# Nanobody design against a DUF4325 domain-containing protein

The target is a DUF4325 domain-containing protein from Sphingobacteriaceae.

Target sequence: MQEQTIIKVNLSDGDKLSLYKELVQNLDKITALLVGYHFKSRGRVINVSVIESSVEFIKPLMATFMVQYTIGQFNACADVDFTEAATMEMLVDINLEKAEAVITGEYIPEREPDEF

Starting nanobody, numbered sequentially along the chain: QVQLQESGGGLVQAGGSLRLSCAASGTIGSFKSAGWYRQAPGKEREFVATINWDGSTNYADSVKGRFTISRDNAKNTVYLQMNSLKPEDTAVYYCAVRTSFFRGLAYWGQGTQVTVSS

Co-folded model of the target and the binder:
Amino acid sequence: MQEQTIIKVNLSDGDKLSLYKELVQNLDKITALLVGYHFKSRGRVINVSVIESSVEFIKPLMATFMVQYTIGQFNACADVDFTEAATMEMLVDINLEKAEAVITGEYIPEREPDEF
Amino acid sequence: QVQLQESGGGLVQAGGSLRLSCAASGTIGSFKSAGWYRQAPGKEREFVATINWDGSTNYADSVKGRFTISRDNAKNTVYLQMNSLKPEDTAVYYCAVRTSFFRGLAYWGQGTQVTVSS
């Protein structure tokens, strides 16, 4: 499975710092993207941040970046059962004409849930 | 940027065991996938084993059942446990890693010599 989201961006070109700032301004959409990966396991996604030094263009208007976050599992009383640190690599594909960017998460092969 | 340090090679008698290690540094987060390759004198480099981000593994037929690839994400290290070694396993063993799902570039180690005496 692979999740995507579209963000609005105000960029004049493929500048690393400007892209980082736009990604930070859209952390809510990036968080929603991550939730898509953890929804079925009922993992709560918290403490999402973009690692600034990880932003790297692979070609004009296309870059990779890393996010770091925490996955929490909570019981019915909202007590924390456990937390787990996580990272995900993402691809951002910028369309200057539309003032948009498509963010794509990692490809996760479908697997059977832990069912015993 | 990304640097790989291989270790664990050496001289061993046939039937013996060795464990190779490859530690990756200069990465952000854990590496995504890794593999071991080997090259004997006068031969092309050949595939030995790979391990993916999800822990799934693949082996060359010539080593299946004797070699085990594993990883320690906290140490950013990949291992190759080599059991029941044969003289035909003699080669320079190379570690390779990928740090990105989206970028195609793999990083390679400098190699470690494994010599299996008969």
């Amino acid at each position: 499975m692979q999740e995507q989201t579209i963000i609005k961006v105000n960029l004049s070109d493929g500048d690393k710092l400007s892209l980082y700032k736009e990604l930070v301004q859209n952390l809510d959409k990036i968080t929603a993207l991550l939730v898509g990966y953890h929804f079925k396991s009922r993992g709560r996604v918290i403490n999402v941040s973009v690692i600034e030094s990880s932003v790297e263009f692979i070609k004009p208007l296309m870059a990779t970046f890393m996010v770091q976050y925490t996955i929490g599992q909570f019981n019915a009383c909202a007590d924390v059962d456990f937390t787990e640190a996580a990272t995900m690599e993402m691809l951002v594909d910028i369309n200057l004409e539309k003032a948009e960017a498509v963010i794509t998460g990692e490809y996760i092969p479908e697997r059977e849930p832990d069912e015993f | 940027q990304v640097q790989l340090q291989e270790s664990g090679g050496g001289l061993v008698q046939a039937g013996g065991s060795l464990r190779l290690s490859c530690a990756a540094s200069g990465t952000i987060g854990s590496f995504k996938s890794a593999g071991w390759y080997r090259q004997a004198p006068g031969k092309e480099r050949e595939f030995v084993a790979t391990i993916n981000w999800d822990g799934s593994t693949n082996y060359a037929d010539s080593v299946k059942g004797r070699f085990t690839i594993s990883r320690d994400n906290a140490k950013n290290t990949v291992y190759l446990q080599m059991n029941s070694l044969k003289p035909e396993d003699t080669a320079v063993y190379y570690c390779a890693v990928r740090t990105s799902f989206f970028r195609g570039l793999a990083y390679w180690g400098q190699g470690t010599q494994v010599t299996v005496s008969s």

All structures and binding outcomes here are predictions drawn from modelled interfaces, not measurements.

## CDR1 and the neighbouring loops

The first trial made Lys32Arg in the binder's CDR1, and predicted binding was improved. The starting design had no reliable placement on the target. In the new model, Arg32 hydrogen-bonded to the side chain and backbone of the target's Thr87 and formed a salt bridge with its Glu106. Arginine's broad guanidinium group can serve several partners at once, which probably helped settle the complex. This design became the parent.

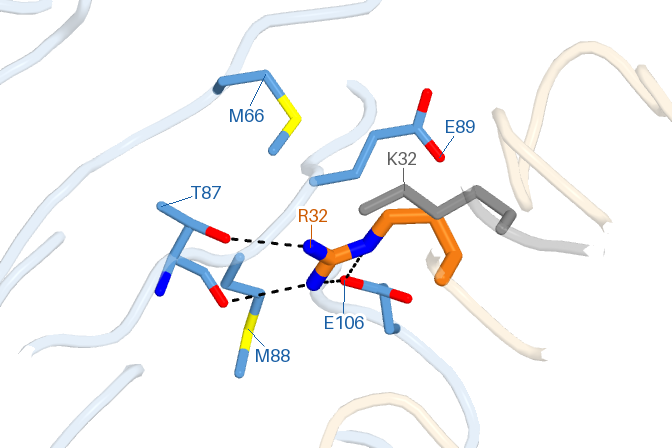
Lys32Arg near the target's Thr87 and Glu106, with the old side chain in gray, the new one in orange and target residues in blue. The close-ups each come from a single predicted structure, whose polar contacts are dashed; only those that persist from model to model count as bonds in the text.

Asn58Lys in CDR2 and Ser100Pro in CDR3 came next, with a strongly negative predicted effect. In the parent, Asn58 rested against the target's Arg111 and Ser100 hydrogen-bonded to its Glu89. Lysine might repel that arginine, while proline has no hydroxyl and constrains the loop. The variant could not be placed reliably, and the parent stayed.

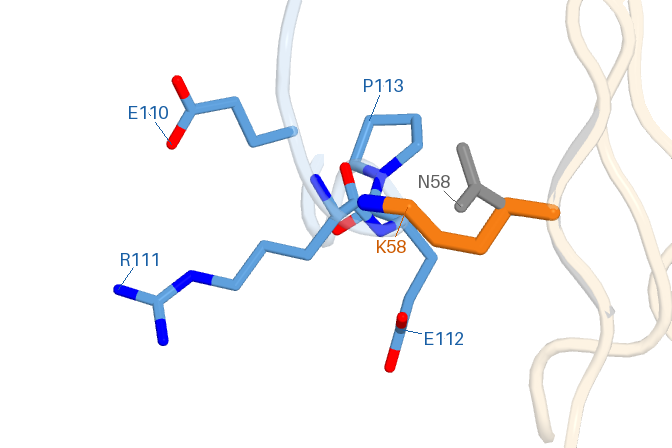
Asn58Lys overlaid on the parent's pose, near the target's Arg111 and Glu112.

Ser100Trp and Phe102Met, both in CDR3, were expected to hurt badly. Besides removing the serine that bonded to the target's Glu89, they replaced a ring nestled among its Thr64, Glu89 to Leu91 and Thr104 to Glu106. Tryptophan's bulk or methionine's flexibility could have been responsible, but no dependable complex emerged to tell them apart. Neither was kept.

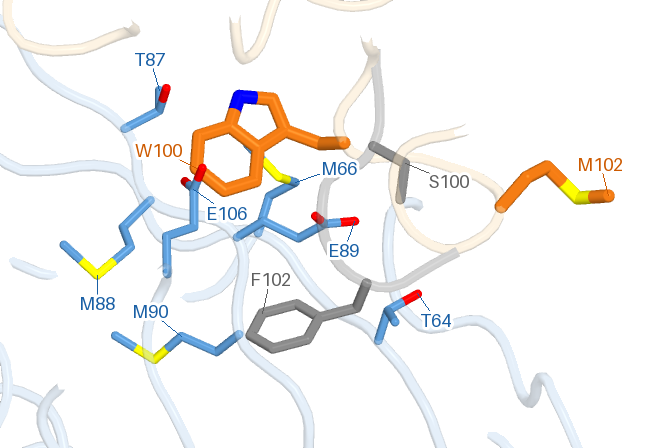
Ser100Trp and Phe102Met overlaid on the parent's pose, by the target's Thr64, Glu89 and Met90.

Pairing Arg32Glu with Phe102Met also reduced predicted binding sharply. Glutamate put a negative charge where arginine had paired with the target's Glu106, and it could not donate the hydrogen bonds to Thr87. The ring at binder position 102 was missing too, so charge reversal could not take all the blame. The pose became uncertain and the pair was dropped.

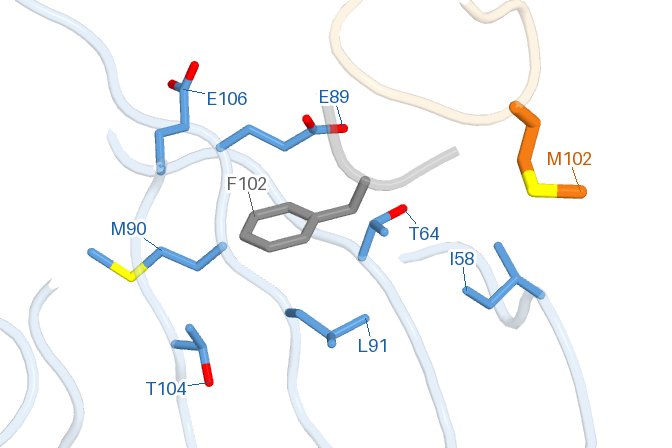
Phe102Met overlaid on the parent's pose, among the target's Thr64, Leu91 and Thr104.

## The target's C-terminal stretch and CDR2

Arg98Ile, alone in CDR3, had a large negative predicted effect. Arg98 had lain against Phe116, the last residue of the target sequence. A long, positively charged side chain can lie along an aromatic ring in a way that short, branched isoleucine may not reproduce. The variant had no convincing placement, and arginine was retained.

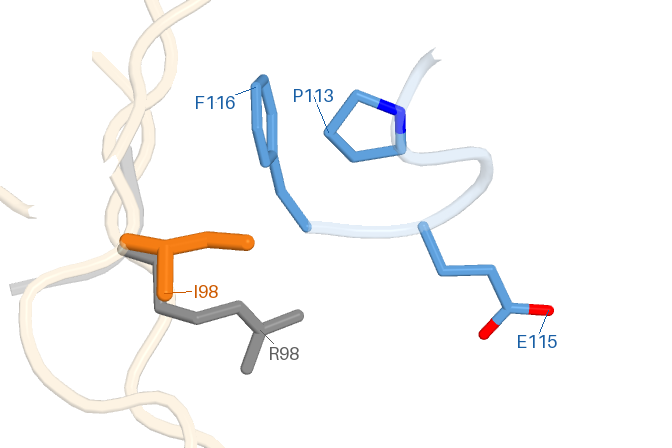
Arg98Ile beside the target's Pro113, Glu115 and Phe116.

Trp53Phe in CDR2 was expected to help. Tryptophan had touched the target's Tyr37, Met88, Glu106 and Ile108, and phenylalanine kept all of these except Tyr37. The smaller ring may have fitted more comfortably between the hydrophobic Met88 and Ile108, though the contacts alone did not explain the gain. The variant became the parent.

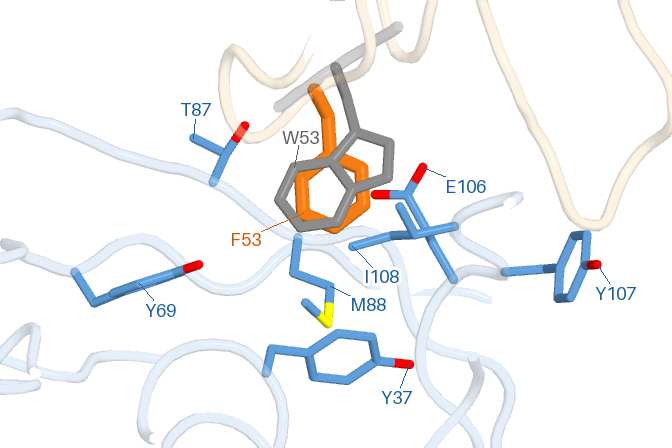
Trp53Phe among the target's Tyr37, Met88, Glu106 and Ile108.

With Gly35Arg in CDR1 and Arg103Thr in CDR3, predicted binding was greatly reduced. Glycine had only grazed the target's Phe116, whereas Arg35 leaned on it and hydrogen-bonded to the backbone of Pro113 and Asp114. Thr103, however, lost arginine's salt bridge to the target's Glu56 and its packing against Ile58 and Thr64.

The binder also shifted. Its Ser30 gained hydrogen bonds to the target's Thr87, but its Tyr37 left Phe116 and its Phe101 lost a backbone hydrogen bond to Glu89. The new contacts apparently did not make up for those lost, and the parent stood.

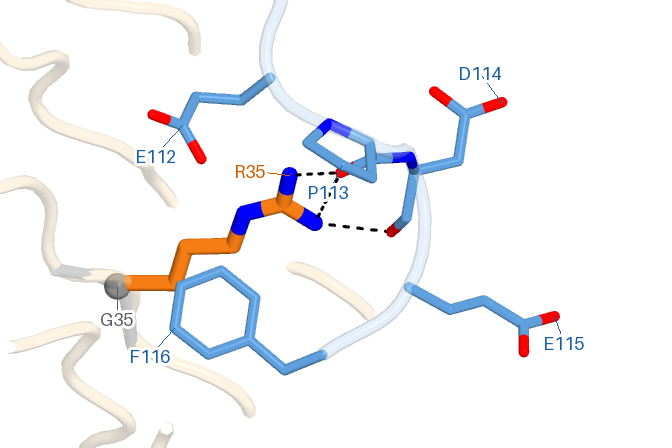
Gly35Arg near the target's Pro113, Asp114 and Phe116, with the parent overlaid on the new pose.

Ala34Arg in CDR1 with Val97His in CDR3 was expected to hurt considerably. Both original residues had made only slight contact with the target's Phe116. Larger, polar replacements may have crowded that ring or disturbed the nanobody's own packing. The model gave no trustworthy complex, and both were discarded.

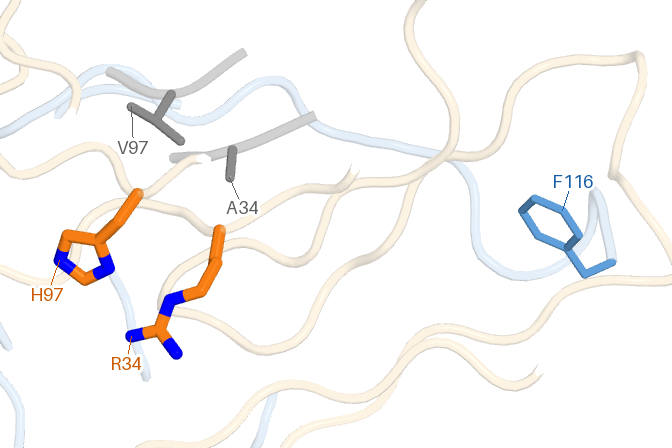
Ala34Arg and Val97His near the target's Phe116.

For Asn52Phe in CDR2, the predicted effect was strongly negative. Asn52 had merely brushed the target's Pro109, so the loss of that contact hardly explained why the binder no longer settled into place. The ring may have been too bulky, or asparagine may have supported the loop's shape. Asn52 stayed.

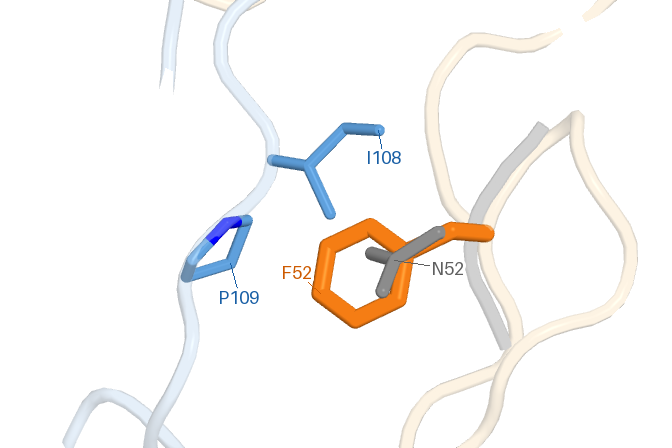
Asn52Phe overlaid on the parent's pose, beside the target's Ile108 and Pro109.

Tyr59Phe in CDR2 and Arg98Gln in CDR3 together reduced predicted binding. Position 59 lost its faint contact with the target's Glu112, while Gln98 still lay against Phe116. Glutamine preserves much of arginine's reach but not its charge, which might explain why this loss was milder than with isoleucine. The missing tyrosine hydroxyl could also have contributed. The parent was kept.

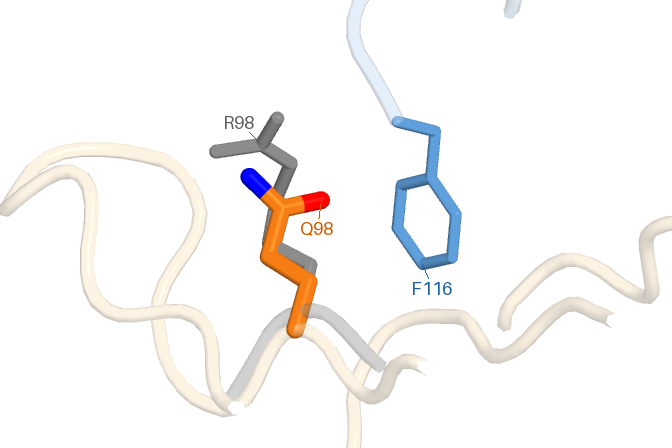
Arg98Gln next to the target's Phe116.

## CDR1 and CDR3 along the target's strands and helix

Gly35Asn combined with Phe102His was expected to hurt severely. Asparagine added bulk where glycine had just reached the target's Phe116. Histidine offered a smaller, more polar ring to the site by the target's Met90 and Leu91, where phenylalanine had been extensively packed. Either could explain the unresolved pose, and neither was carried forward.

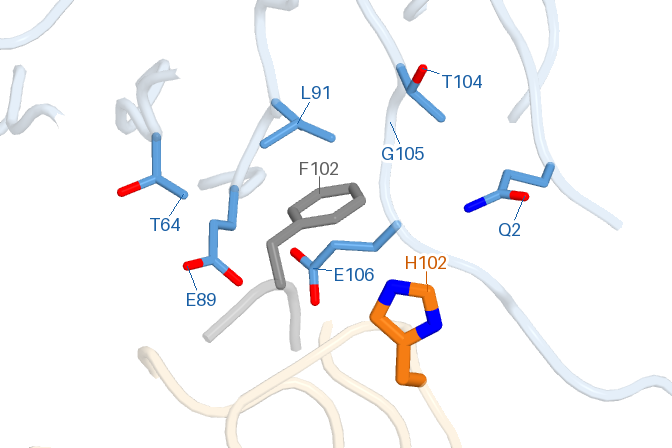
Phe102His overlaid on the parent's pose, near the target's Glu89, Leu91 and Thr104.

The next trial was the reversion Arg32Lys, and predicted binding was much reduced. Lysine kept the salt bridge to the target's Glu106 but lost the hydrogen bonds to Thr87. The binder's Phe53 also left the target's Met88 and Glu106, and its Phe102 lost a backbone hydrogen bond to Glu89, although some contacts formed elsewhere, including Ile28 against the target's Met66. Positive charge alone thus seemed insufficient, and Arg32 remained.

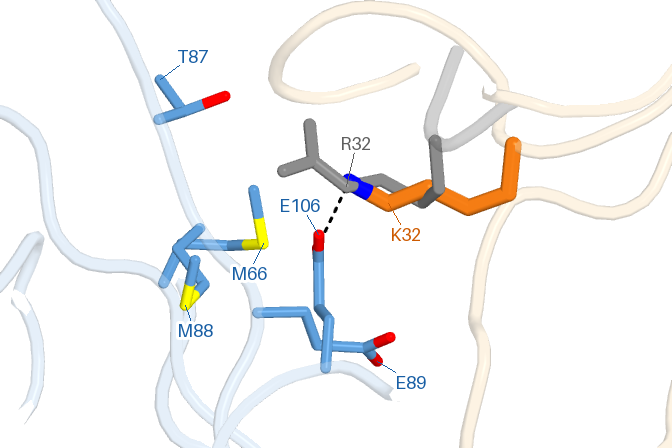
Arg32Lys beside the target's Thr87, Glu89 and Glu106.

Ile28Lys in CDR1 and Asp54Asn in CDR2 had a positive predicted effect. Ile28 had made no consistent contact, whereas Lys28 reached Ser54 in a target helix. Asn54 skimmed the target's Ile108, as aspartate had. The binder's Ser30 gained contact with the target's Thr87, and its Trp108 left Phe116. Both mutations made the binder more positive, which plausibly suited this acidic surface, but their contributions could not be separated. Both entered the parent.

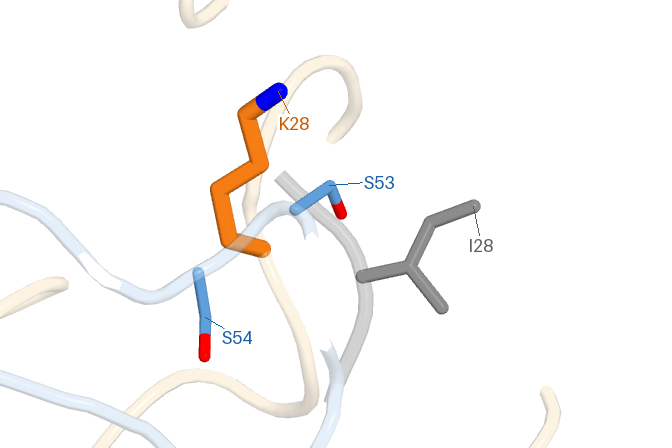
Ile28Lys near the target's Ser53 and Ser54, with the parent overlaid on the new pose.

Predicted binding was improved by Ala34Gly together with Phe102Tyr. Gly34, like alanine, made only marginal contact with the target's Phe116. Tyr102 kept the packing against the target's Thr64 and Glu89 to Leu91, as well as the backbone hydrogen bond to Glu89. It traded packing along Thr104 to Glu106 for hydrogen bonds to Gln2 and the backbone of Gly105.

Elsewhere, the binder's Thr50 gained contact with the target's Phe116, while its Phe101 left Glu106 and Tyr107. A hydroxyl finding polar partners at the edge of a greasy site is an attractive explanation, but glycine may have shared the credit. The pair became part of the parent.

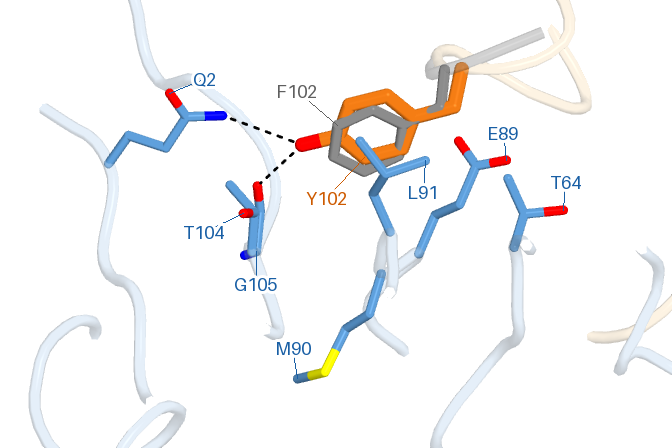
Phe102Tyr among the target's Gln2, Thr64, Leu91 and Gly105.

## Around the target's Phe116 and the edges of the site

Gly34Thr with Ala96Pro, at the base of CDR3, had a strongly negative predicted effect. Ala96 had sat against the target's Phe116, with Gly34 just in reach of it. Threonine adds branched bulk and proline removes a backbone hydrogen-bond donor, so either might have distorted the surface receiving that ring. No reliable complex formed in the model, and the parent stayed.

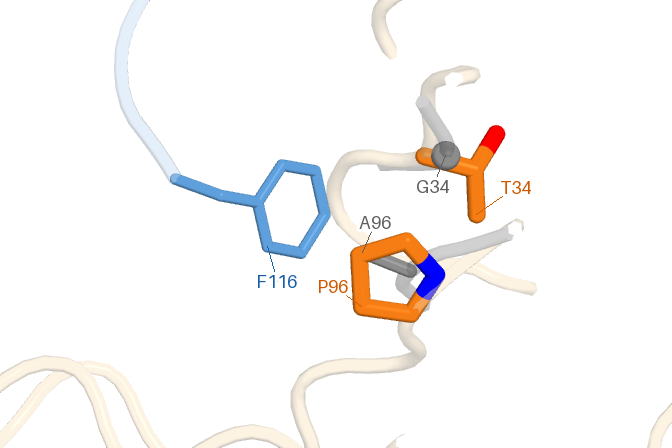
Gly34Thr and Ala96Pro overlaid on the parent's pose, near the target's Phe116.

The double reversion Lys28Ile and Asn54Asp was expected to hurt greatly. In the parent, Lys28 lay along the target's Ser53 and Ser54, and Asn54 sat lightly against its Ile108 and Glu112. Restoring aspartate near Glu112 while removing the lysine left the pose in doubt. This fitted the charge argument, again without isolating either position, and Lys28 and Asn54 were retained.

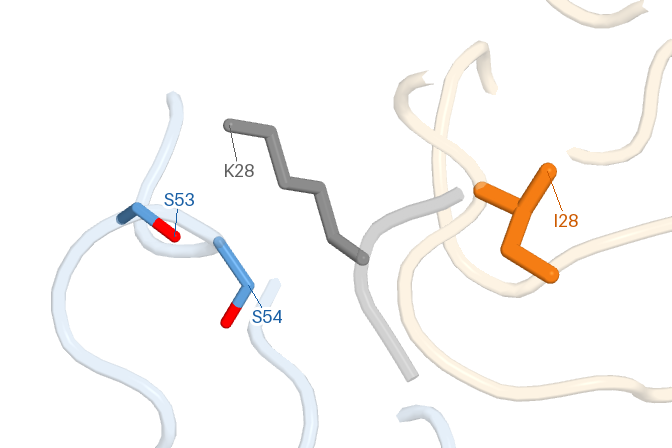
Lys28Ile overlaid on the parent's pose, by the target's Ser53 and Ser54.

Gly35Asp on its own reduced predicted binding steeply, and the binder could no longer be placed with confidence. Glycine's contact with the target's Phe116 had been minimal, so its value probably lay in the room it left. Aspartate also brought negative charge toward an acidic tail. Arginine and asparagine had fared poorly here too, albeit alongside other mutations. Gly35 stayed.

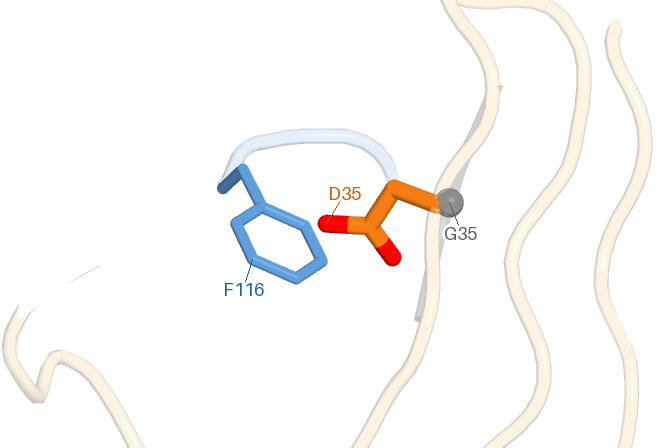
Gly35Asp overlaid on the parent's pose, next to the target's Phe116.

The predicted effect of reverting with Phe53Trp was negative. Tryptophan kept contact with the target's Ile108 but exchanged Met88 and Glu106 for Tyr37 and His38, and its backbone hydrogen-bonded to Glu112. The binder moved, and its Lys28 left the target's Ser53 and Ser54 for a salt bridge with Glu89, while its Arg32 lost Met66. The larger ring seemed to favor a less suitable seating despite the new polar contacts, so Phe53 was kept.

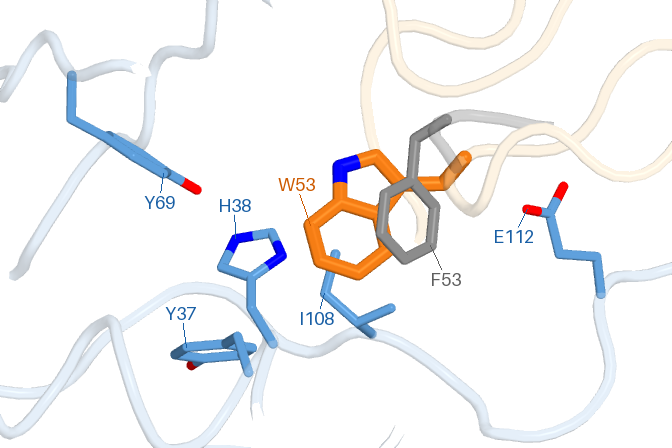
Phe53Trp near the target's Tyr37, His38 and Ile108, with the parent overlaid on the new pose.

Tyr102Leu was expected to hurt substantially. Leucine preserved the packing against the target's Thr64 and Glu89 to Leu91 and the backbone bond to Glu89, but lost the hydrogen bonds to Gln2 and Gly105. The binder's Arg103 also left the target's Thr64, while its Trp108 regained Phe116. Since phenylalanine had served here without a hydroxyl, ring shape probably mattered as well. Tyr102 remained.

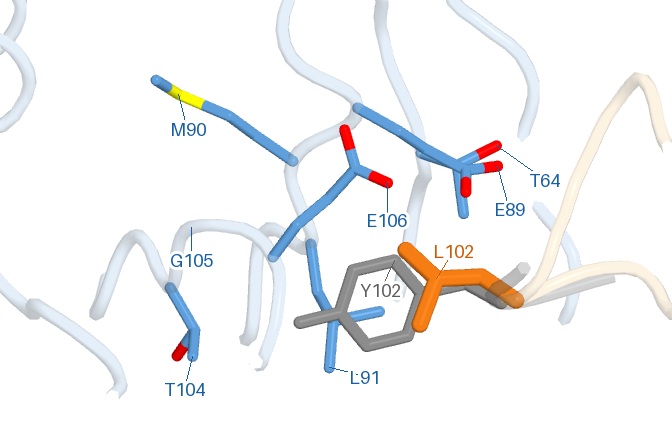
Tyr102Leu among the target's Thr64, Glu89, Leu91 and Gly105.

## The whole interface

The best design carried Ile28Lys, Lys32Arg, Ala34Gly, Trp53Phe, Asp54Asn and Phe102Tyr. Its predicted binding was greatly improved over the start, and its interface was modelled with confidence.

Final sequence: QVQLQESGGGLVQAGGSLRLSCAASGTKGSFRSGGWYRQAPGKEREFVATINFNGSTNYADSVKGRFTISRDNAKNTVYLQMNSLKPEDTAVYYCAVRTSFYRGLAYWGQGTQVTVSS

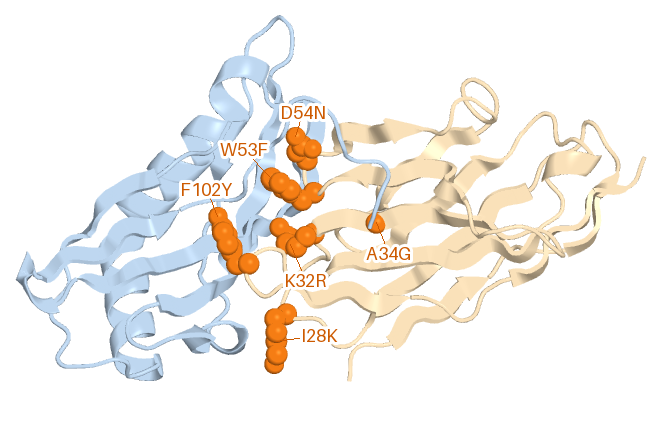
The final complex, with the target in pale blue, the binder in pale orange and side chains that differ from the start as orange spheres.

The predictions favor a binder that grips the target's Thr87 to Leu91 strand. That calls for arginine at position 32, bonding to Thr87 and Glu106, and a six-membered aromatic ring at 102, with tyrosine also reaching Gln2 and Gly105. Phenylalanine is preferred to tryptophan at 53, against the target's Met88 and Ile108. Ser100 and Arg103 supply polar partners for the target's Glu89 and Glu56, though neither was tested alone.

The target's tail appears to need room. Its Phe116 rests against the binder's Tyr37, Thr50, Ala96 and Arg98, with glycines favored nearby at 34 and 35, while the binder's Asn52 and Asn58 hydrogen-bond to its Glu112. At the edges, the predictions favor Lys28 and Asn54 as a pair.

They argue against added negative charge, extra bulk at 34, 35 or 52, and giving up the arginines at 32 and 98 or the ring at 102. Added positive charge was no general remedy, since it appeared to help only where the side chain also fitted.